A site made largely of helices, with leucine and isoleucine set among lysine, glutamine and threonine, poses a mixed chemical problem: a binder has to cover nonpolar surface without stranding the polar groups beside it. The site belongs to a bacterial putative pre-16S rRNA nuclease, and the binder is a nanobody (VHH). Every structure and change in binding described here is computed, not measured.

Target sequence: MGRIAAIDYGLKRIGLAVSDASRRLALPVGMVPGGKKAIQNIQSALPLKEIGLIVIGLPLEMSGKKGAMASMVEEFAHLLEEALHIPVQLLDERLSTKLAHVKLKELHLNRKAREKKLDMIAATLLLQTYLDQRSSQST

Starting nanobody: QLQLVESGGGLVQAGGSLRLSCTASGSAFLMGWFRQGPGKEREFVAVIIVGAGVTYYVDSVKGRFTISRDNAKNTLYLQMNSLKSEDTAVYYCAALRYEGGWKLYWGKGTRVTVSS

Co-folded model of the target and the binder:
Amino acid sequence: MGRIAAIDYGLKRIGLAVSDASRRLALPVGMVPGGKKAIQNIQSALPLKEIGLIVIGLPLEMSGKKGAMASMVEEFAHLLEEALHIPVQLLDERLSTKLAHVKLKELHLNRKAREKKLDMIAATLLLQTYLDQRSSQST
Amino acid sequence: QLQLVESGGGLVQAGGSLRLSCTASGSAFLMGWFRQGPGKEREFVAVIIVGAGVTYYVDSVKGRFTISRDNAKNTLYLQMNSLKSEDTAVYYCAALRYEGGWKLYWGKGTRVTVSS
């Protein structure tokens, strides 16, 4: 079984969250640097022996087409799965996750504080959305 | 439609304490306190991820303010200690809830005035 981890991929920063053991509640882990050591940084930050699935948001355009960032995320997911030997699932972010990021920005009225404090919960929002959708489908 | 009602604002002397309350008509993923001082932009003060109990604070209030929640009453609190004149603001309760999409709700605010 194991917990579910969520990754909010970015070029400079990567947000991390992990579920509880029952896969009902998303918990923030933090942010790690992106770039060439991204996978290494994720390995250091996540309790990988407890994780059975990784989810990553896929930033599709509203039309459903892949932009440059979506292609980077797909390649990163492939590399991550190969490195960690943990299944990686891509999640469509178009409506729910992008709106959550817009709403998070509405909460951040001070630019300097916003970038370091509330961005850490973006991966948590992604994961909680996923967990809630799974619960609805199970019933 | 989530409703948020703040209370507990008022006039307090510097160095004093005050507790704000926000009663919500339902549950939310994240709740928090924001404030807008005279001539300033609205700023983040503190948030809590409701289920996890994980909290975040703006640096200027760390160690002085404590955010907490009573799950049974759907009530969010902000305990404000060692108040300073710079804490003078209208304090707003906010909630982020998933309702087939993420929706952000705001209360009407409660005024806190810290006098010297």

Numbering runs sequentially along each chain and follows no antibody scheme. At the outset, binder F29 lies against target T124, L125 and Q128, while binder W102 covers target S96, A100 and L125 and hydrogen-bonds to T129. Binder I49 and V54 meet target P28, and binder F34, L104 and W106 gather around target L107. Each mutant is built on and compared with the baseline, meaning the best design so far.

Relative to the starting baseline, L30F/A52M/Y56T is predicted to disfavor complex formation. Beforehand, binder L30 and Y56 both touch target I121, with Y56 also reaching M120, and binder A52 grazes target L25, A26 and L27. The mutant cannot be placed reliably on the target, so its contacts are unknown and no single replacement can be blamed. It is dropped.

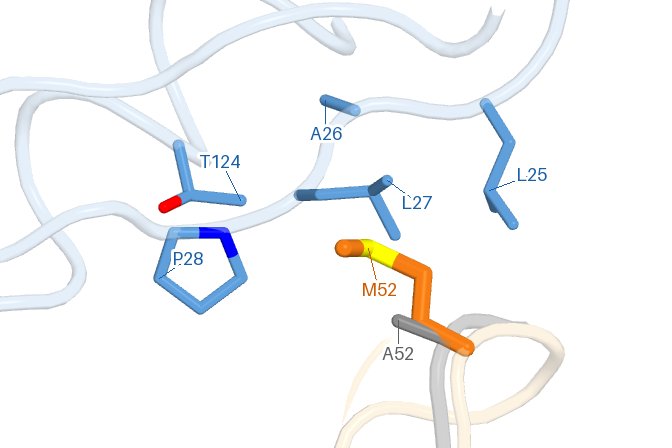
Binder A52M, laid onto the earlier design's pose, near target L25, A26, L27 and P28, with the old side chain gray, the new one orange and target residues blue. The close-ups each come from a single predicted structure, whose polar contacts are dashed; the text goes by what most predictions agree on, which may be fewer bonds.

With V54Y/Y56W/L104V, the modelled binder holds the target more firmly. Binder Y54 keeps target P28 and adds M120, while binder W56 keeps target I121 and exchanges M120 for K117. The shorter binder V104 gives up target K103 but retains E106 and L107. Elsewhere, binder F44, A52 and W102 gain contacts, and binder Y57 loses its backbone hydrogen bond to target K117. The larger rings plausibly cover more nonpolar surface, though the effects are not separated here. All three replacements are kept.

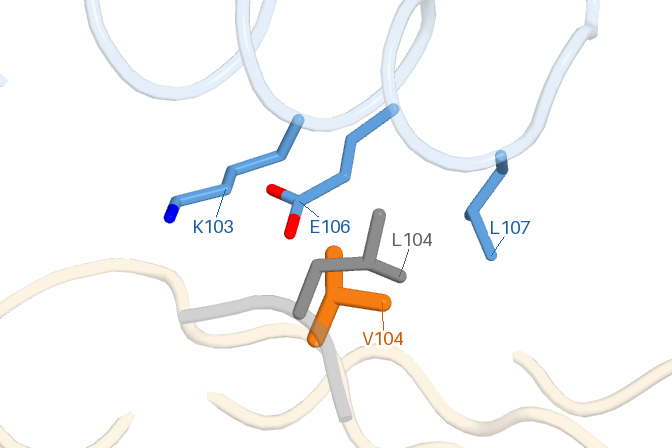
Binder L104V beside target K103, E106 and L107.

A94G/Y98W pushes predicted binding upward. Binder residue 94 only skims target L107 in either form. At binder position 98, tryptophan stays against target T129 and D132, and rests on Q133 where tyrosine made a hydrogen bond. The broader ring may repay that lost bond, or glycine may let the backbone settle differently. The pair enters the baseline.

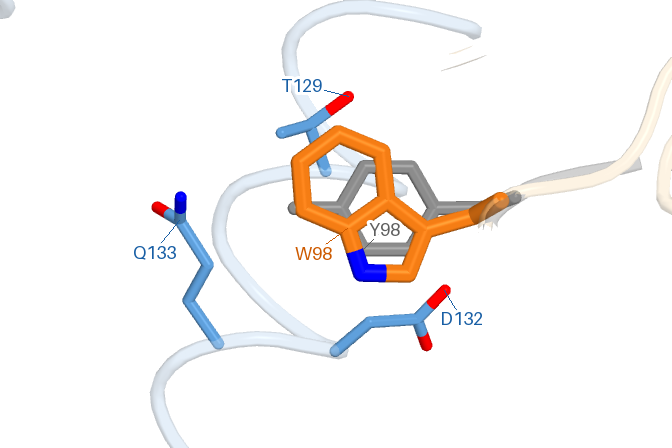
Binder Y98W with target T129, D132 and Q133.

Relative to this baseline, G51Q seems to leave computed complex formation about unchanged. Glutamine leans on target L25, which glycine hardly reaches, while binder F44 loses touch with target A113. The gain and loss may offset each other. Glycine stays.

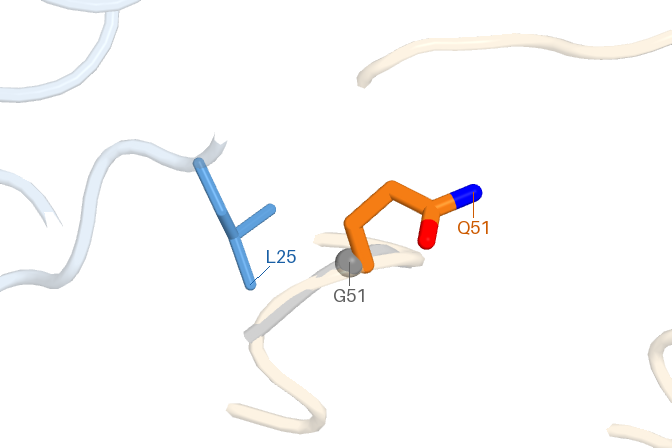
Binder G51Q next to target L25.

With I49Y, the binder is predicted to hold the target far less firmly. Isoleucine touches target P28 and I121; tyrosine keeps P28 but trades I121 for T124. A long, flat ring with a polar tip probably fits poorly where a compact aliphatic group sat. The baseline is unchanged.

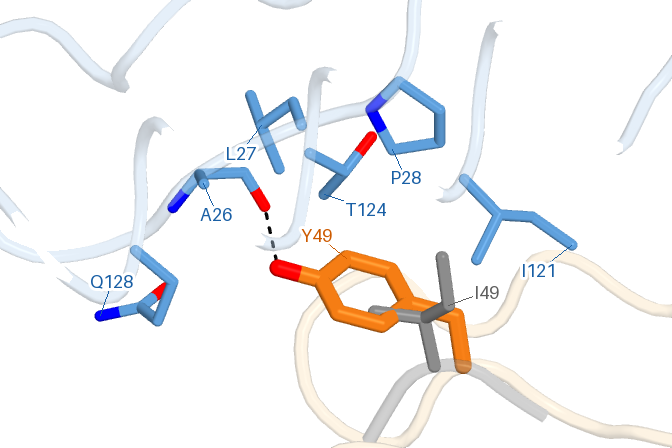
Binder I49Y among target residues including P28, I121 and T124.

L30D/G51A/Y54W pushes computed binding sharply downward. In the baseline, binder L30 and G51 make only glancing contact with target L107 and L25, respectively, and binder Y54 lies across target P28 and M120. The mutant has no trustworthy bound structure. A carboxylate near nonpolar surface could be costly, as could extra bulk at binder position 54, but both are conjecture. None is retained.

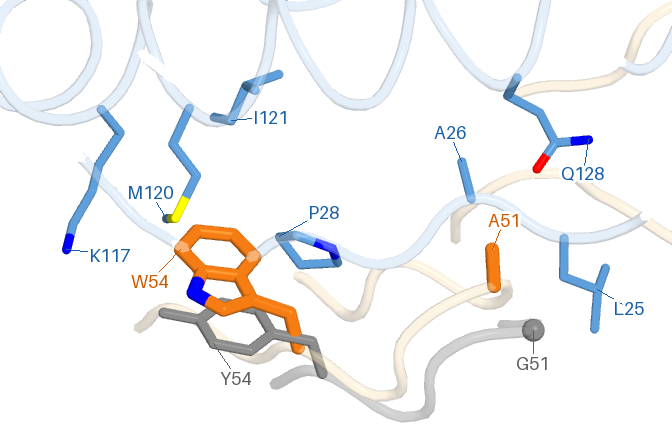
Binder Y54W and G51A, with target residues including L25, P28, K117 and M120.

Relative to the baseline, W98H is expected to leave complex formation essentially unaffected. Histidine still sits against target T129 and D132, loses Q133, and forms a hydrogen bond to D132. A smaller ring with a polar partner can apparently stand in for the indole on this polar stretch. With no clear gain, tryptophan remains.

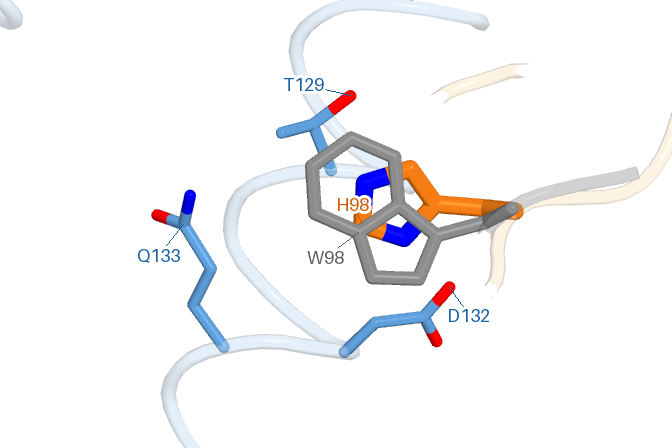
Binder W98H with target T129, D132 and Q133.

With L96I, the binder grips the target more firmly in the prediction. Moving the side-chain branch closer to the backbone shifts its contacts from target K103 and L125 to target L104 and L107. Its neighbors adjust too: binder W102 gains target L99 and A100, and binder W98 gains target L95 while leaving D132. The benefit may come from seating this whole loop against more nonpolar surface. L96I is carried forward.

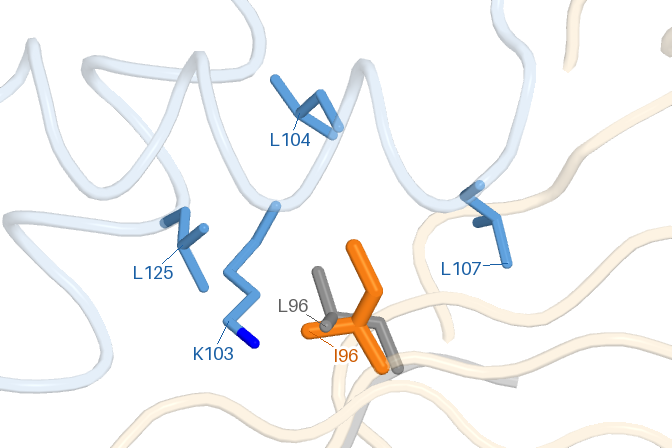
Binder L96I among target K103, L104, L107 and L125.

On this baseline, G51Q pushes predicted binding downward. Glutamine again meets target L25, but now binder W98 loses target L95, and binder W102 loses target L99 and A100. These contacts arrived with L96I, which suggests that a side chain at binder position 51 interferes with the new seating. The mutant is set aside.

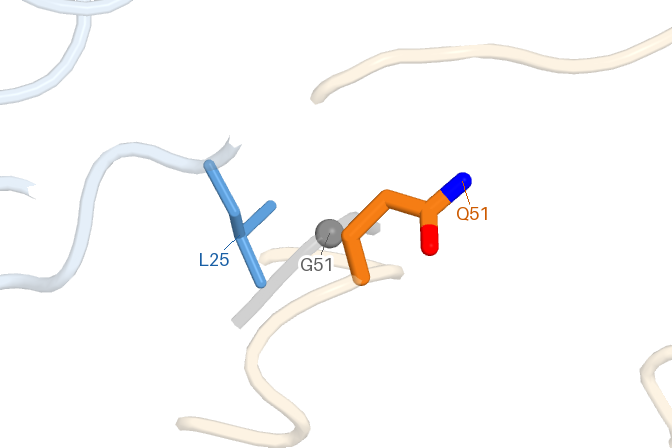
Binder G51Q and target L25.

Relative to the baseline, A52W/W98N is predicted to disfavor complex formation strongly. Binder A52 brushes the target from L25 to P28, whereas tryptophan settles on L27. Binder N98 hydrogen-bonds to target D132 but no longer covers target L95 and T129, and binder I96 and W102 also shed contacts. Crowding at one position and loss of a ring at the other are both possible causes. Neither replacement is kept.

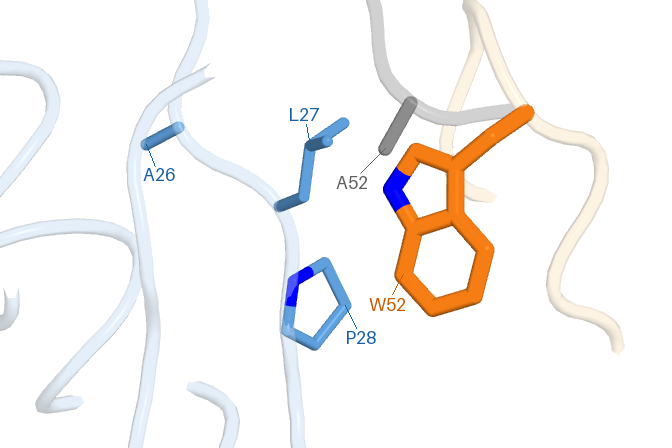
Binder A52W beside target A26, L27 and P28.

With F29L/I49S/W102N, the modelled hold on the target is far weaker. In the baseline, binder F29 covers target T124, L125 and Q128, binder I49 meets target I121 and T124, and binder W102 spans target L95, L99, A100, K103, L125 and T129. No dependable placement emerges for the mutant. Removing so much nonpolar surface is a likely cause, but the share of each replacement is unknown. The baseline stands.

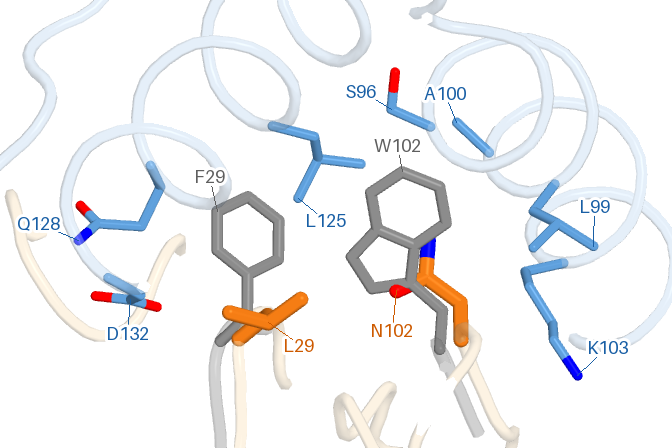
Binder W102N and F29L, with target residues including L99, A100, L125 and Q128.

G51W/A95L/W102I drives expected binding steeply downward. Binder W51 reaches target L25 and Q128, while binder residue 95 remains at the fringe of target L107. Binder I102 keeps only target K103 and L125 from the tryptophan's broad footprint, and the hydrogen bond to target T129 disappears. That loss is a reasonable suspect, although the other replacements may contribute. All are discarded.

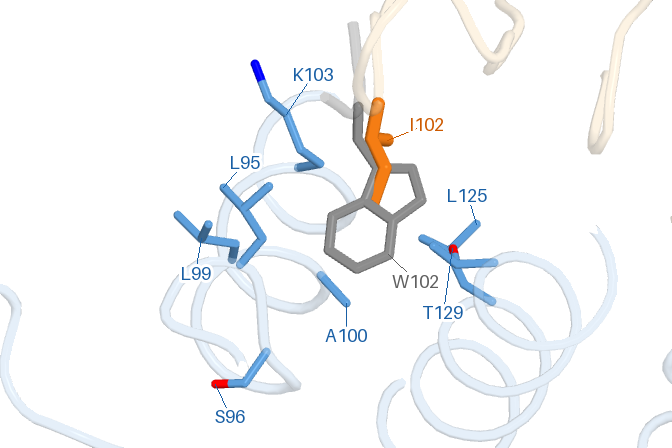
Binder W102I facing target residues including L99, K103, L125 and T129.

Relative to the baseline, I49L seems to disfavor modelled complex formation by a wide margin. Isoleucine here touches target I121 and T124, while leucine touches P28 and I121. Farther off, binder W98 loses target L95 and binder W102 loses target L99. Since the isomers match in size and both are nonpolar, shape is the likely issue. Isoleucine stays.

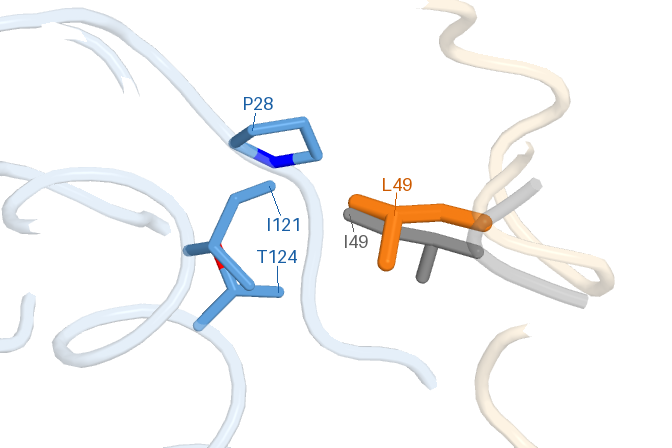
Binder I49L with target P28, I121 and T124.

With W56Y, the binder is computed to hold the target much less firmly. Tryptophan lies against both target K117 and I121, and tyrosine keeps only K117. This reversion isolates one of the earlier combined replacements and supports the idea that the larger ring earns its place by reaching both residues. Binder W56 is retained.

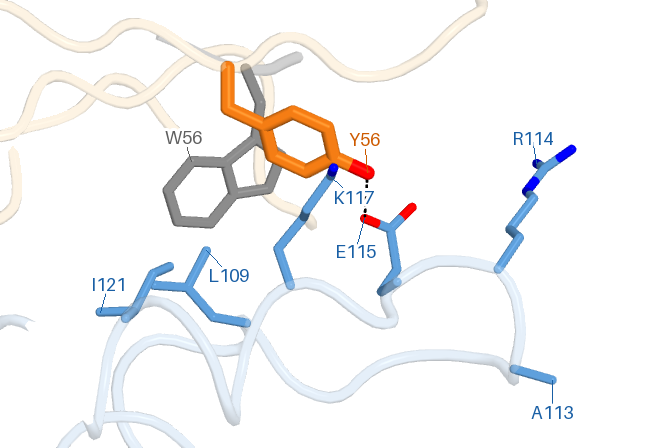
Binder W56Y near target residues including R114, K117 and I121.

V47I pushes predicted binding upward. Both side chains touch target L109, and no contact is gained or lost elsewhere, so the contacts alone do not explain the result. The added carbon may simply fill the space beside that leucine more completely. V47I joins the baseline.

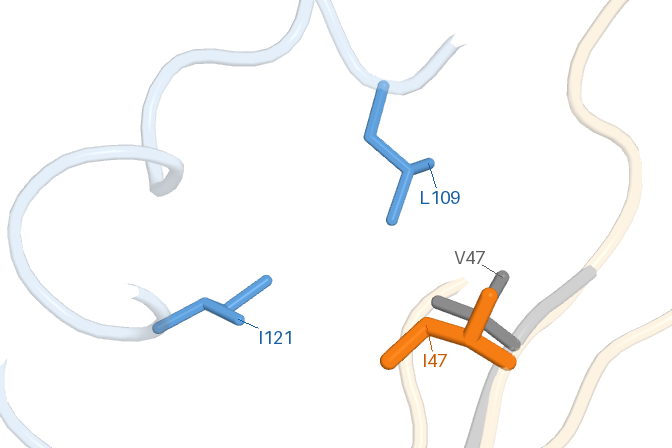
Binder V47I with target L109 and I121.

Relative to the updated baseline, G51Q is predicted to disfavor complex formation strongly. Glutamine once more rests on target L25. Meanwhile, binder I49 moves from target T124 toward P28, binder W98 loses target L95, and binder W102 loses target L99. The same replacement has gone from neutral to harmful to very harmful, perhaps because a more closely fitted interface has less room to adjust. Glycine stays.

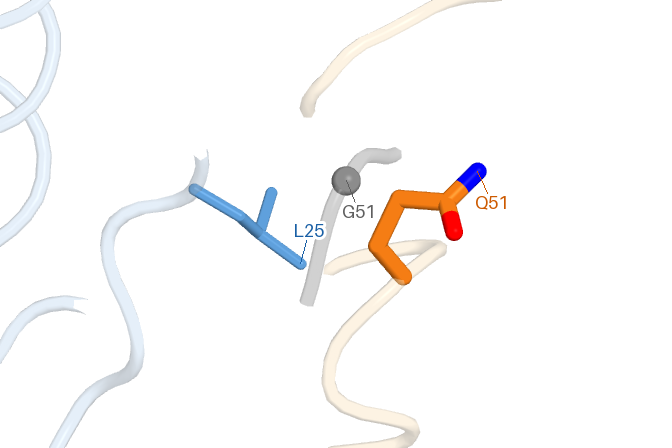
Binder G51Q alongside target L25.

With W102M, the predicted hold on the target is far looser. Methionine keeps target A100, K103 and L125 and makes a backbone hydrogen bond with K103. It loses target L95, L99, L126 and T129, including the hydrogen bond to T129, and binder R42 loses its backbone hydrogen bond to target H108. A flexible nonpolar chain appears unable to replace the indole's broad face and NH donor. The mutant is dropped.

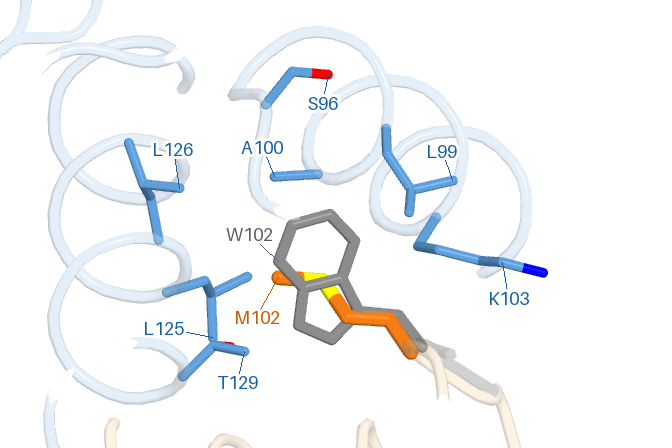
Binder W102M among target residues including L99, K103, L125, L126 and T129.

The best design overall carries V47I/V54Y/Y56W/A94G/L96I/Y98W/L104V. It is predicted to bind far better than the start, and its interface is modelled with confidence.

Final nanobody: QLQLVESGGGLVQAGGSLRLSCTASGSAFLMGWFRQGPGKEREFVAIIIVGAGYTWYVDSVKGRFTISRDNAKNTLYLQMNSLKSEDTAVYYCGAIRWEGGWKVYWGKGTRVTVSS

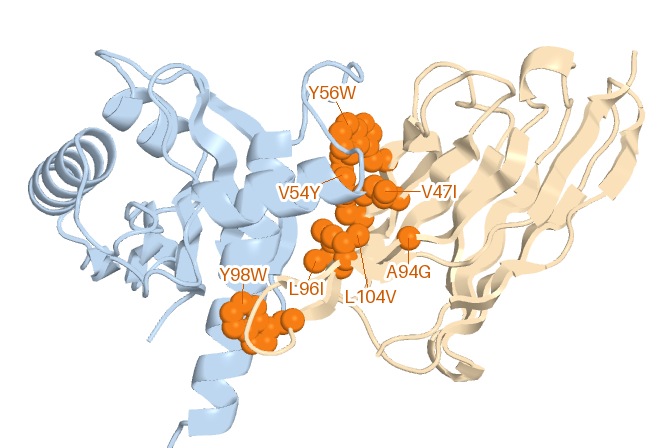
The whole final complex, with the target pale blue, the binder pale orange and side chains that differ from the start as orange spheres.

For this target, the predictions favor large aromatic side chains supported by precisely shaped aliphatic ones. Binder position 102 wants tryptophan, covering the leucine-rich surface around target L99 and L125 and hydrogen-bonding to T129. Binder position 56 also wants tryptophan, against target K117, L118 and I121. Isoleucine is favored at binder positions 47, 49 and 96, facing target L109, T124 and the L104 and L107 pair, respectively. Binder position 98 accepts tryptophan or histidine in the background where they are compared. Binder F29, Y54 and V104 also line the interface, and G94 accompanies them, but none is tested alone.

The predictions argue against shrinking binder W56 or W102, and against exchanging binder I49 even for leucine. They also favor leaving glycine at binder position 51, where added contact with target L25 repeatedly comes with losses elsewhere in the interface.